Biochemist: The target is a flavin reductase family protein from Flavimaribacter sediminis.

Target sequence: MSDFRLAMRGLCQTVGIVTTVDRGQCRGMTASSITSVSMDPPSVLVSVNKDASIHSAITSSRRFSVNFLSDVQEDLSRIFSSEIPGEERFLHGEWVKEDGCPPELVGALSVISCDLETTSTFATHTIFLGCVRTVRLSNAGYPLVYMQGRYHPLREKGAAA

Starting minibinder: MSDIEKLVRWFYKNGVSYAEALEYAAIIYFWLRFAAIENGDDPEEVDENYEEILDIIERVYGH

Backbone model:
């Protein structure tokens, strides 16, 4: 069992912040369990712990956005995985907040806005299947990744940190 | 219909291949088994959900 834990900590995972708005209250959480599923229609899977406050907010609002972080946004990843209360997290970073729409992070590597299509419960987590509404890409940047219990900027020779 | 079966039927209807469905099931399994171990939860519940999604994939895809 300890060998499995060590092996899993060695996996490199892209890092994002999943966001939604429910009854005027913004919720957001750092997540690394995000993958694309289909290109037609474009869709993603996100895993969310049933105990997280964003879980009920996505279930109720039926919408969420995935904000993939750039390598200069490690501080935001830590804020959105911390003990800071839900809406207070959004005092950090710059967010586009339109009425009824999940917040979208300014400066993110990319933002994928989704309608919730279906859910699937696996033990303590719900897998949210989102059908993509919009995609916003940044001009440039490198992803923030999580590996070995740490955040790493993806390195490229000559690239800015 | 179970919510796992709803997910698998969505895969089938929307052109996710049998091989891709198995890959996504494995990805979900690894995500959640690791989370269970880290949180001190019962990983056998995740193992059971994994066997269930595999059975459903076989049935829905006609294998």
């Amino acid at each position: 069992m300890s060998d499995f834990r060590l092996a899993m900590r060695g996996l490199c995972q892209t890092v994002g912040i999943v966001t939604t708005v429910d009854r005027g209250q913004c919720r957001g959480m750092t997540a690394s369990s995000i993958t694309s599923v289909s290109m037609d229609p474009p869709s993603v899977l996100v895993s969310v712990n049933k105990d997280a406050s964003i879980h009920s907010a996505i279930t109720s609002s039926r919408r969420f956005s995935v904000n993939f972080l750039s390598d200069v946004q490690e501080d935001l990843s830590r804020i959105f995985s911390s003990e800071i209360p839900g809406e207070e997290r959004f005092l950090h970073g710059e967010w586009v907040k339109e009425d009824g729409c999940p917040p979208e992070l300014v400066g993110a590597l990319s933002v994928i806005s989704c309608d919730l299509e279906t859910t699937s419960t696996f033990a303590t987590h719900t897998i949210f299947l989102g059908c993509v509404r919009t995609v916003r890409l940044s001009n440039a940047g490198y992803p923030l990744v999580y590996m070995q219990g740490r955040y790493h900027p993806l390195r490229e020779k000559g690239a800015a940190a | 219909m179970s919510d796992i079966e709803k997910l698998v039927r969505w895969f089938y209807k929307n052109g996710v291949s049998y091989a891709e469905a198995l890959e996504y099931a494995a990805i979900i399994y690894f995500w959640l088994r690791f989370a269970a171990i880290e949180n001190g939860d019962d990983p056998e519940e995740v193992d059971e959900n994994y066997e269930e999604i595999l059975d459903i994939i076989e049935r829905v895809y006609g294998h």

Structural biologist: All structures and binding effects here are computed, not measured.

Biochemist: In the binder's first two helices, Ile4 rests on target Phe122, and Leu32 on Phe122 and His125. What does p.Ile4Ser/p.Leu32Ala do to predicted complex formation?

Structural biologist: It is strongly disfavoured, and no reliable pose emerges. Both changes shrink hydrophobic side chains, probably uncovering Phe122, though their effects can't be separated.

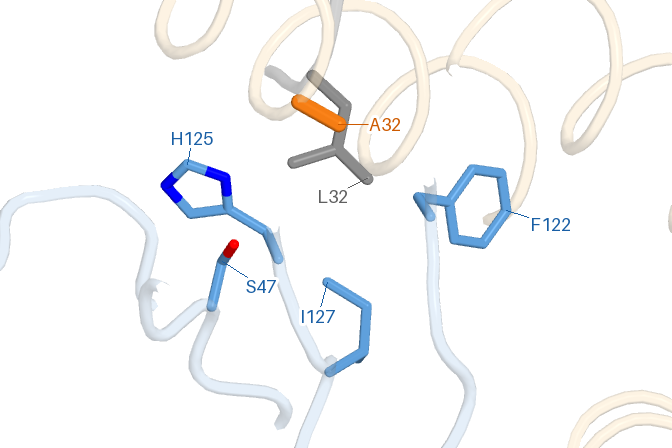
Binder p.Leu32Ala near target Phe122 and His125, with the old side chain gray, the new one orange and target residues blue. Each close-up shows one of several predicted models, with close polar atoms joined by dashes; only those that persist from model to model count as bonds in the text.

Biochemist: Binder Asn49, in helix three, touches target Phe122 and hydrogen-bonds to Ala123's backbone. Does p.Leu32Asn/p.Asn49Lys improve predicted binding?

Structural biologist: No, it falls, and the placement is again uncertain. A polar amide may suit Leu32's aromatic neighbours poorly, or lysine may fail to replace Asn49's bond.

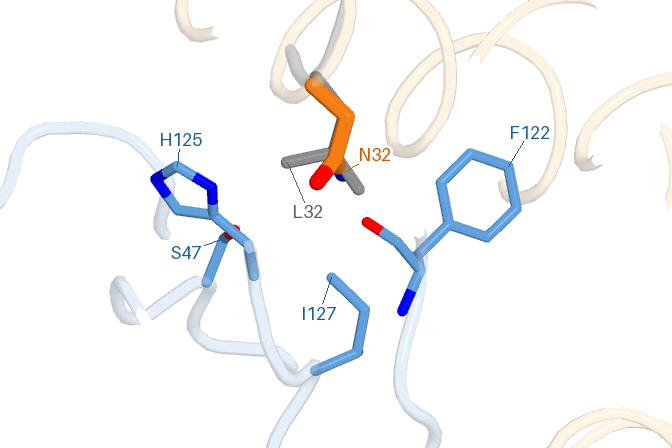
Binder p.Leu32Asn near target Phe122, His125 and Ile127.

Biochemist: Binder Asp3 touches target Ser120 and hydrogen-bonds to Thr121. Characterise p.Asp3Ser/p.Asn49Gln.

Structural biologist: Favourable: predicted binding improves, making this the best design so far. Ser3 keeps the bond to Thr121's backbone and adds one from its own backbone to Ser120. The longer Gln49 reaches the backbones of both Thr121 and Ala123. Either change could help secure this strand and loop.

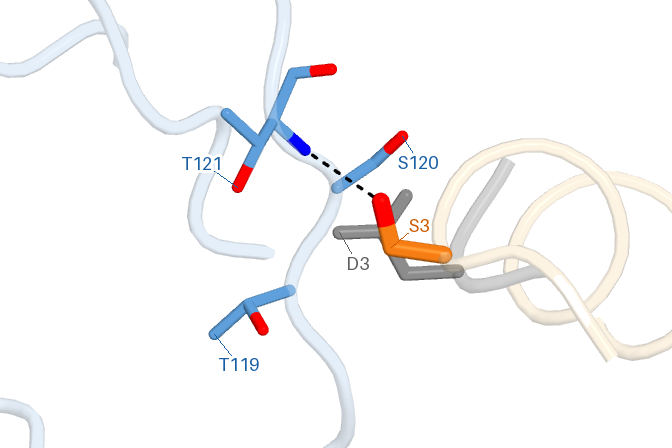
Binder p.Asp3Ser beside target Thr119, Ser120 and Thr121.

Biochemist: Binder Tyr24, in helix two, now lies against target Val37 and bonds to Ser38's backbone. Would p.Tyr24Arg give me a better binder?

Structural biologist: No, a much worse one is predicted. Arginine still touches Val37 and bonds to the backbones of target Ser36 and Val37, but binder Trp10 and Val16 lose target Met39. The new bonds apparently can't compensate for losing the ring.

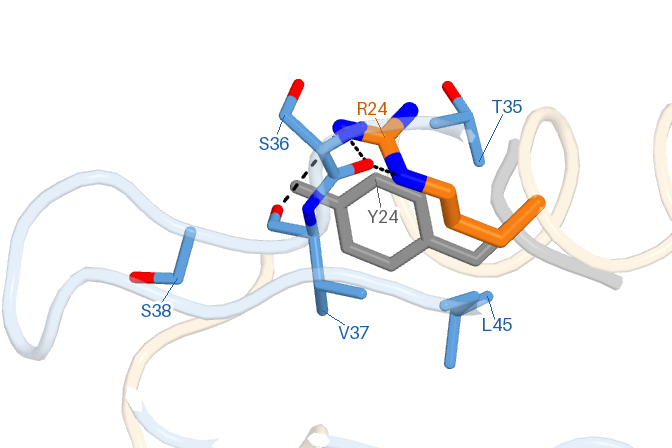
Binder p.Tyr24Arg near target Ser36, Val37 and Ser38.

Biochemist: Binder Trp10, in helix one, covers target Met39, Glu117 and Leu129, while Ile4 meets Phe122 and Ser120. Is p.Ile4Thr/p.Trp10Gln harmful or helpful?

Structural biologist: Very harmful, the prediction suggests, with no dependable pose. Both replacements are smaller and more polar, so lost hydrophobic burial at either site is plausible.

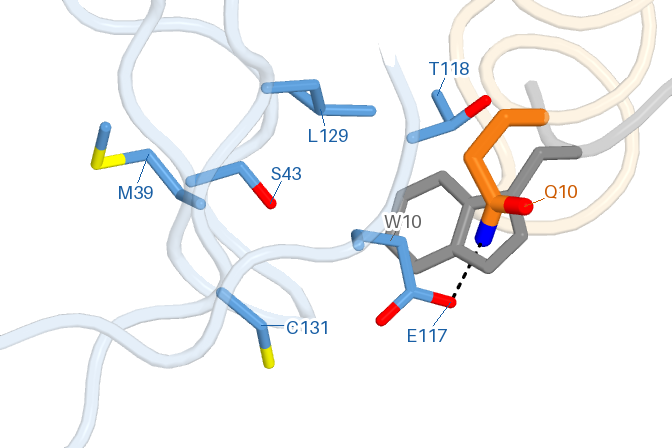
Binder p.Trp10Gln near target Met39, Glu117 and Leu129.

Biochemist: Binder Phe34, in helix two, leans on target Arg5, Met8 and Arg9. Is binding preserved with p.Phe34Val?

Structural biologist: Preserved and improved, by prediction, so it joins the best design so far. Val34 has no lasting target contact, and binder Ile37 and Glu38 stop resting on Arg5. The contacts don't explain the gain, but that ring appears dispensable.

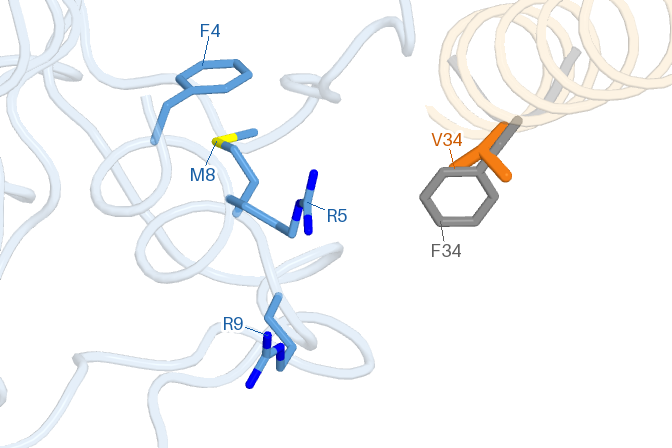
Binder p.Phe34Val near target Arg5, Met8 and Arg9.

Biochemist: Binder Lys6 makes no consistent contact, and Leu32 still meets target Phe122 and His125. Predict complex formation for p.Lys6Ile/p.Leu32Phe.

Structural biologist: It should be strongly disfavoured. Ile6 grazes target Thr118 and Phe32 adds Ile127, but binder Glu45 and Gln49 lose target Ala123. The bulkier ring may displace that loop, although Ile6 could also contribute.

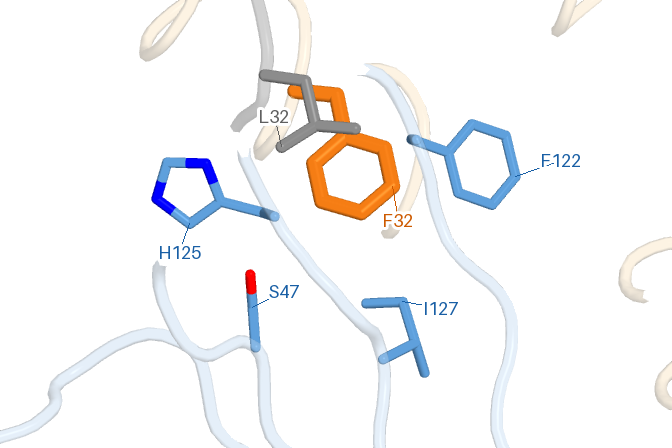
Binder p.Leu32Phe among target Phe122, His125 and Ile127.

Biochemist: Binder Trp31, in helix two, spans target Ser33, Ile34, Thr35, Leu45, Ser47 and Ile127. Gln49 touches Phe122 and bonds to Ala123. Does p.Trp31Gln/p.Gln49Val bind better?

Structural biologist: No, it is predicted to bind far worse. Gln31 keeps only Ser33, Val49 keeps Phe122 without the hydrogen bond, and binder Ile4 loses Phe122. Removing the broad indole probably hurts, but this mutant doesn't isolate it.

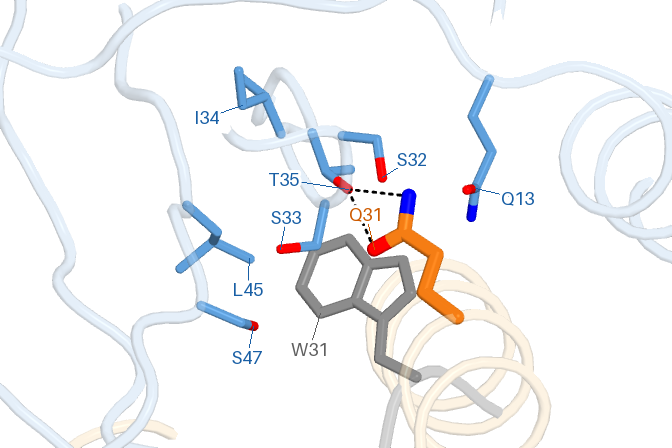
Binder p.Trp31Gln near target Ser33, Ile34, Thr35, Leu45 and Ser47.

Biochemist: Binder Trp10 still covers target Met39, Glu117 and Leu129, and Tyr24 meets Val37 and Ser38. How would you characterise p.Trp10Asn/p.Tyr24Leu?

Structural biologist: Unfavourable: modelled binding suffers. Asn10 retains only Glu117, now with a hydrogen bond, and Leu24 only Val37. Binder Glu20 picks up Ser38, but Glu45 and Gln49 lose target Ala123. Smaller side chains seem to fill this surface less well.

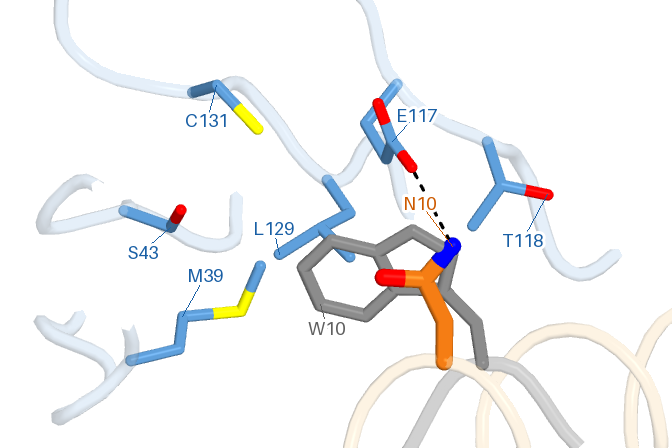
Binder p.Trp10Asn near target Met39, Glu117 and Leu129.

Biochemist: In helix one, binder Asn14 touches target Met39, while Lys6 has no regular partner. Would ordering p.Lys6Arg/p.Asn14Phe give me a better binder?

Structural biologist: Yes, a better one is predicted, and it becomes the best design so far. Arg6 hydrogen-bonds to target Thr118 and Thr119's backbone. Phe14 lies against Met39 and forms a backbone-to-backbone bond with target Asp40. Arginine's multiple donors and a ring against methionine are both plausible contributors.

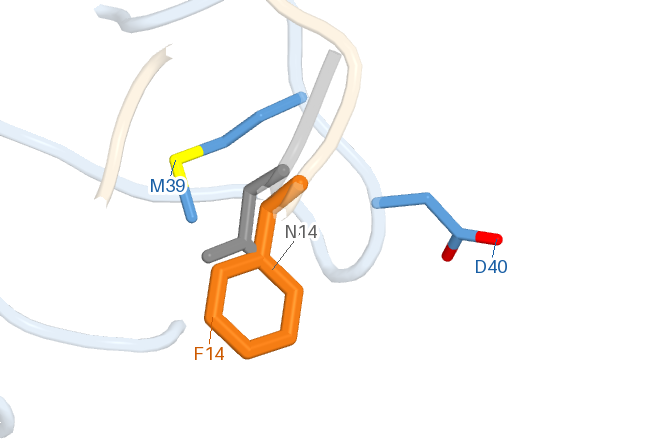
Binder p.Asn14Phe beside target Met39 and Asp40.

Biochemist: In helix two, neither binder Ala26 nor Glu38 now holds a stable target contact. Does p.Ala26Leu/p.Glu38His help or harm?

Structural biologist: It appears to harm predicted binding. Leu26 reaches target Asp3, binder Ile27 gains target Leu6, and His38 finds no partner. These contacts offer no clear explanation.

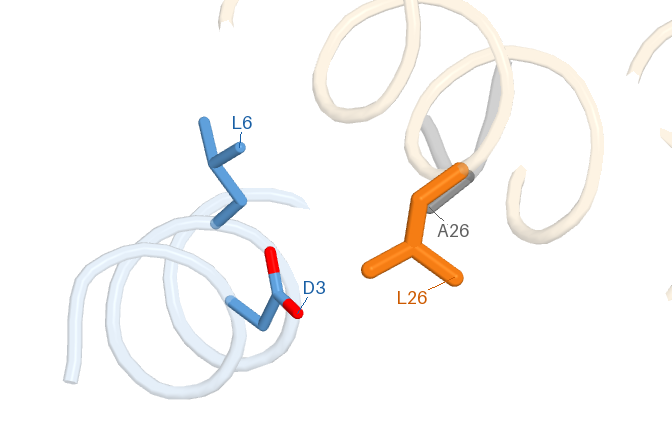
Binder p.Ala26Leu near target Asp3 and Leu6.

Biochemist: Binder Phe14 engages target Met39 and Asp40, while Ala26 is unpartnered. Does binding survive p.Phe14Asn/p.Ala26Leu?

Structural biologist: It is predicted to drop sharply. Asn14 keeps Met39 but loses the Asp40 bond, and Leu26 makes no lasting contact. The ring may help position the backbone for that bond.

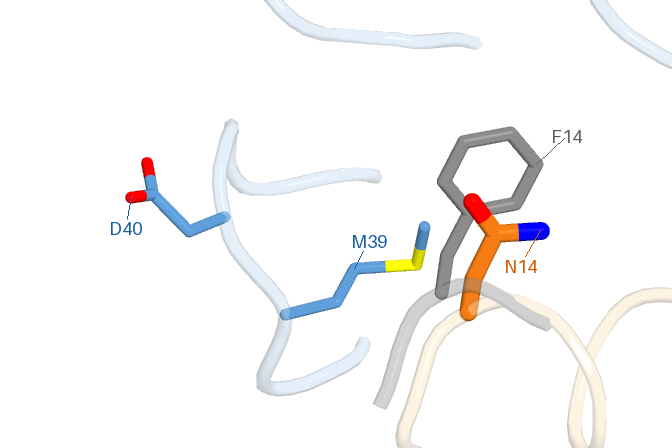
Binder p.Phe14Asn beside target Met39 and Asp40.

Biochemist: Binder Ala19, also in helix two, lacks a regular partner, like Ala26. What do you predict for p.Ala19Glu/p.Ala26Leu?

Structural biologist: Complex formation should be essentially unaffected, so the best design so far stands. Neither new residue engages the target consistently. Leu26 therefore looks tolerable, which points to His38 and Asn14 in the previous two mutants, unless Glu19 masks a cost.

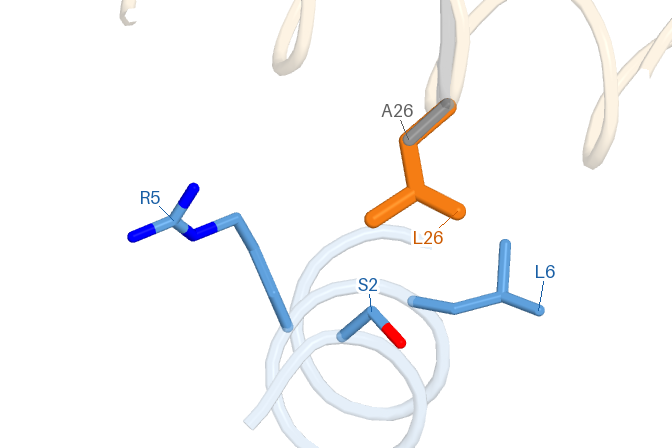
Binder p.Ala26Leu near target Ser2, Arg5 and Leu6.

Biochemist: Binder Glu45, in helix three, touches target Ala123, and Phe14 holds Met39 and Asp40. Does p.Phe14Leu/p.Glu45Asp raise predicted binding?

Structural biologist: No, it falls greatly. Leu14 shifts to target Pro41 and the shorter Asp45 loses Ala123. Binder Tyr24 also loses a bond to target Ser38, and Ile53 leaves Phe122. Hydrophobicity alone may not suffice at 14, though either change could be responsible.

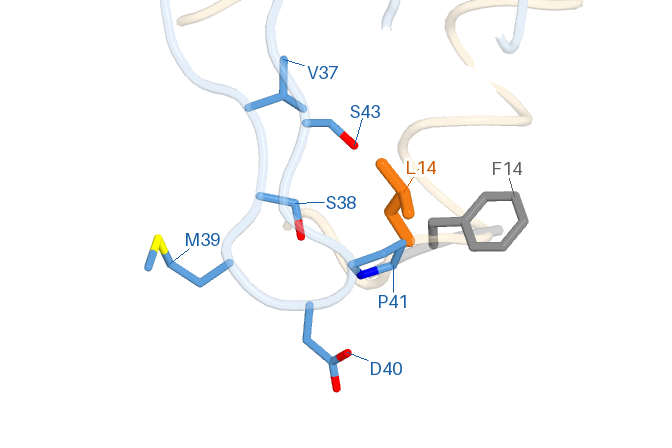
Binder p.Phe14Leu near target Met39, Asp40 and Pro41.

Biochemist: Binder Glu23, in helix two, has no persistent contact, unlike Glu45 at target Ala123. Characterise p.Glu23Ala/p.Glu45Phe.

Structural biologist: Strongly unfavourable in the prediction. Phe45 still touches Ala123 and binder Phe11 gains target Leu45, while Tyr24 loses a bond to target Ser38. That hardly explains so large a drop; removing two charges might matter.

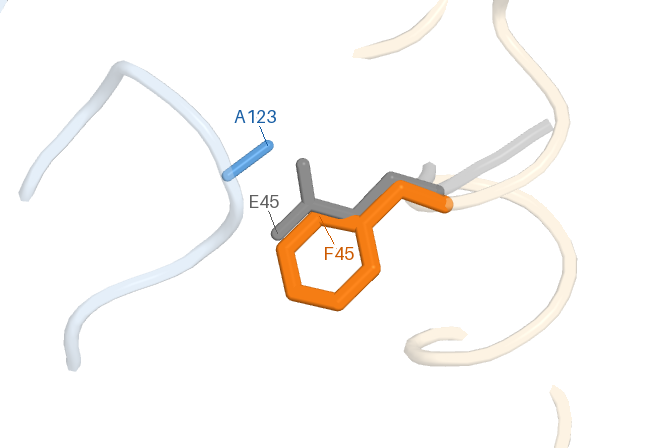
Binder p.Glu45Phe beside target Ala123.

Biochemist: With binder Phe14 on target Met39 and Asp40, and Ala26 free, would p.Phe14Leu/p.Ala26Glu be a better binder?

Structural biologist: No, it is predicted to be much worse, without a trustworthy pose. Every mutant replacing Phe14 fares badly, suggesting the ring matters, although each carries a second change.

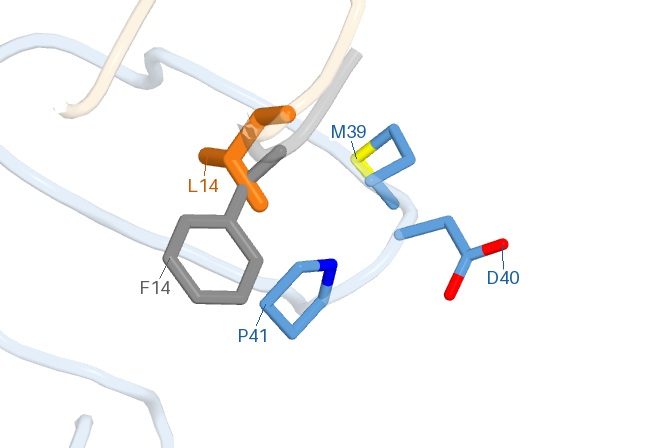
Binder p.Phe14Leu near target Met39, Asp40 and Pro41.

Biochemist: Which design is best overall?

Structural biologist: The one carrying p.Asp3Ser/p.Lys6Arg/p.Asn14Phe/p.Phe34Val/p.Asn49Gln. It is predicted to bind far better than the start, with a confidently modelled interface.

Final sequence: MSSIERLVRWFYKFGVSYAEALEYAAIIYFWLRVAAIENGDDPEEVDEQYEEILDIIERVYGH

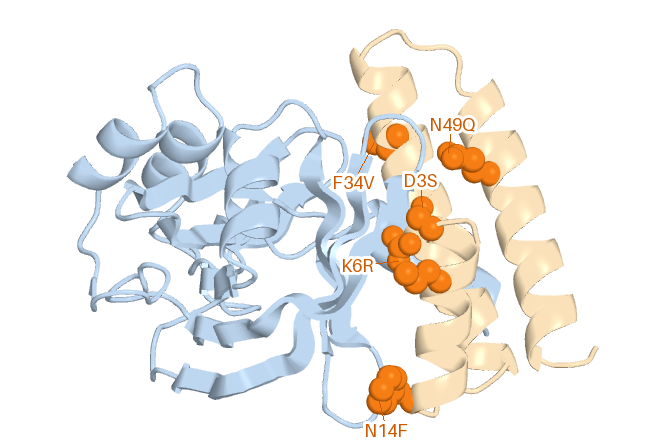
The final complex, with the target pale blue, the binder pale orange and side chains differing from the start as orange spheres.

Biochemist: So what does this target want from a binder?

Structural biologist: The predictions favour hydrophobic cover over its strands and adjoining loops. Binder Ile4, Ile28, Leu32 and Ile53 surround target Phe122, and Trp31 spreads from Ser33 to Ile127. Binder aromatics Trp10, Phe11, Phe14 and Tyr24 cover the patch around target Val37 and Met39.

At the edges, they favour hydrogen bonds: binder Ser3 and Arg6 along target Thr118 to Thr121, Tyr24 to Ser38, and Gln49 to Ala123, with Glu45 alongside. Valine is preferred to phenylalanine at binder position 34, while 19 and 26 seem to tolerate some substitution.

They argue against replacing the aromatics at binder positions 10, 14, 24 and 31, making 4 or 32 polar, or shrinking or enlarging Leu32, though most of that evidence comes from paired changes. Extra contacts alone don't ensure better predicted binding.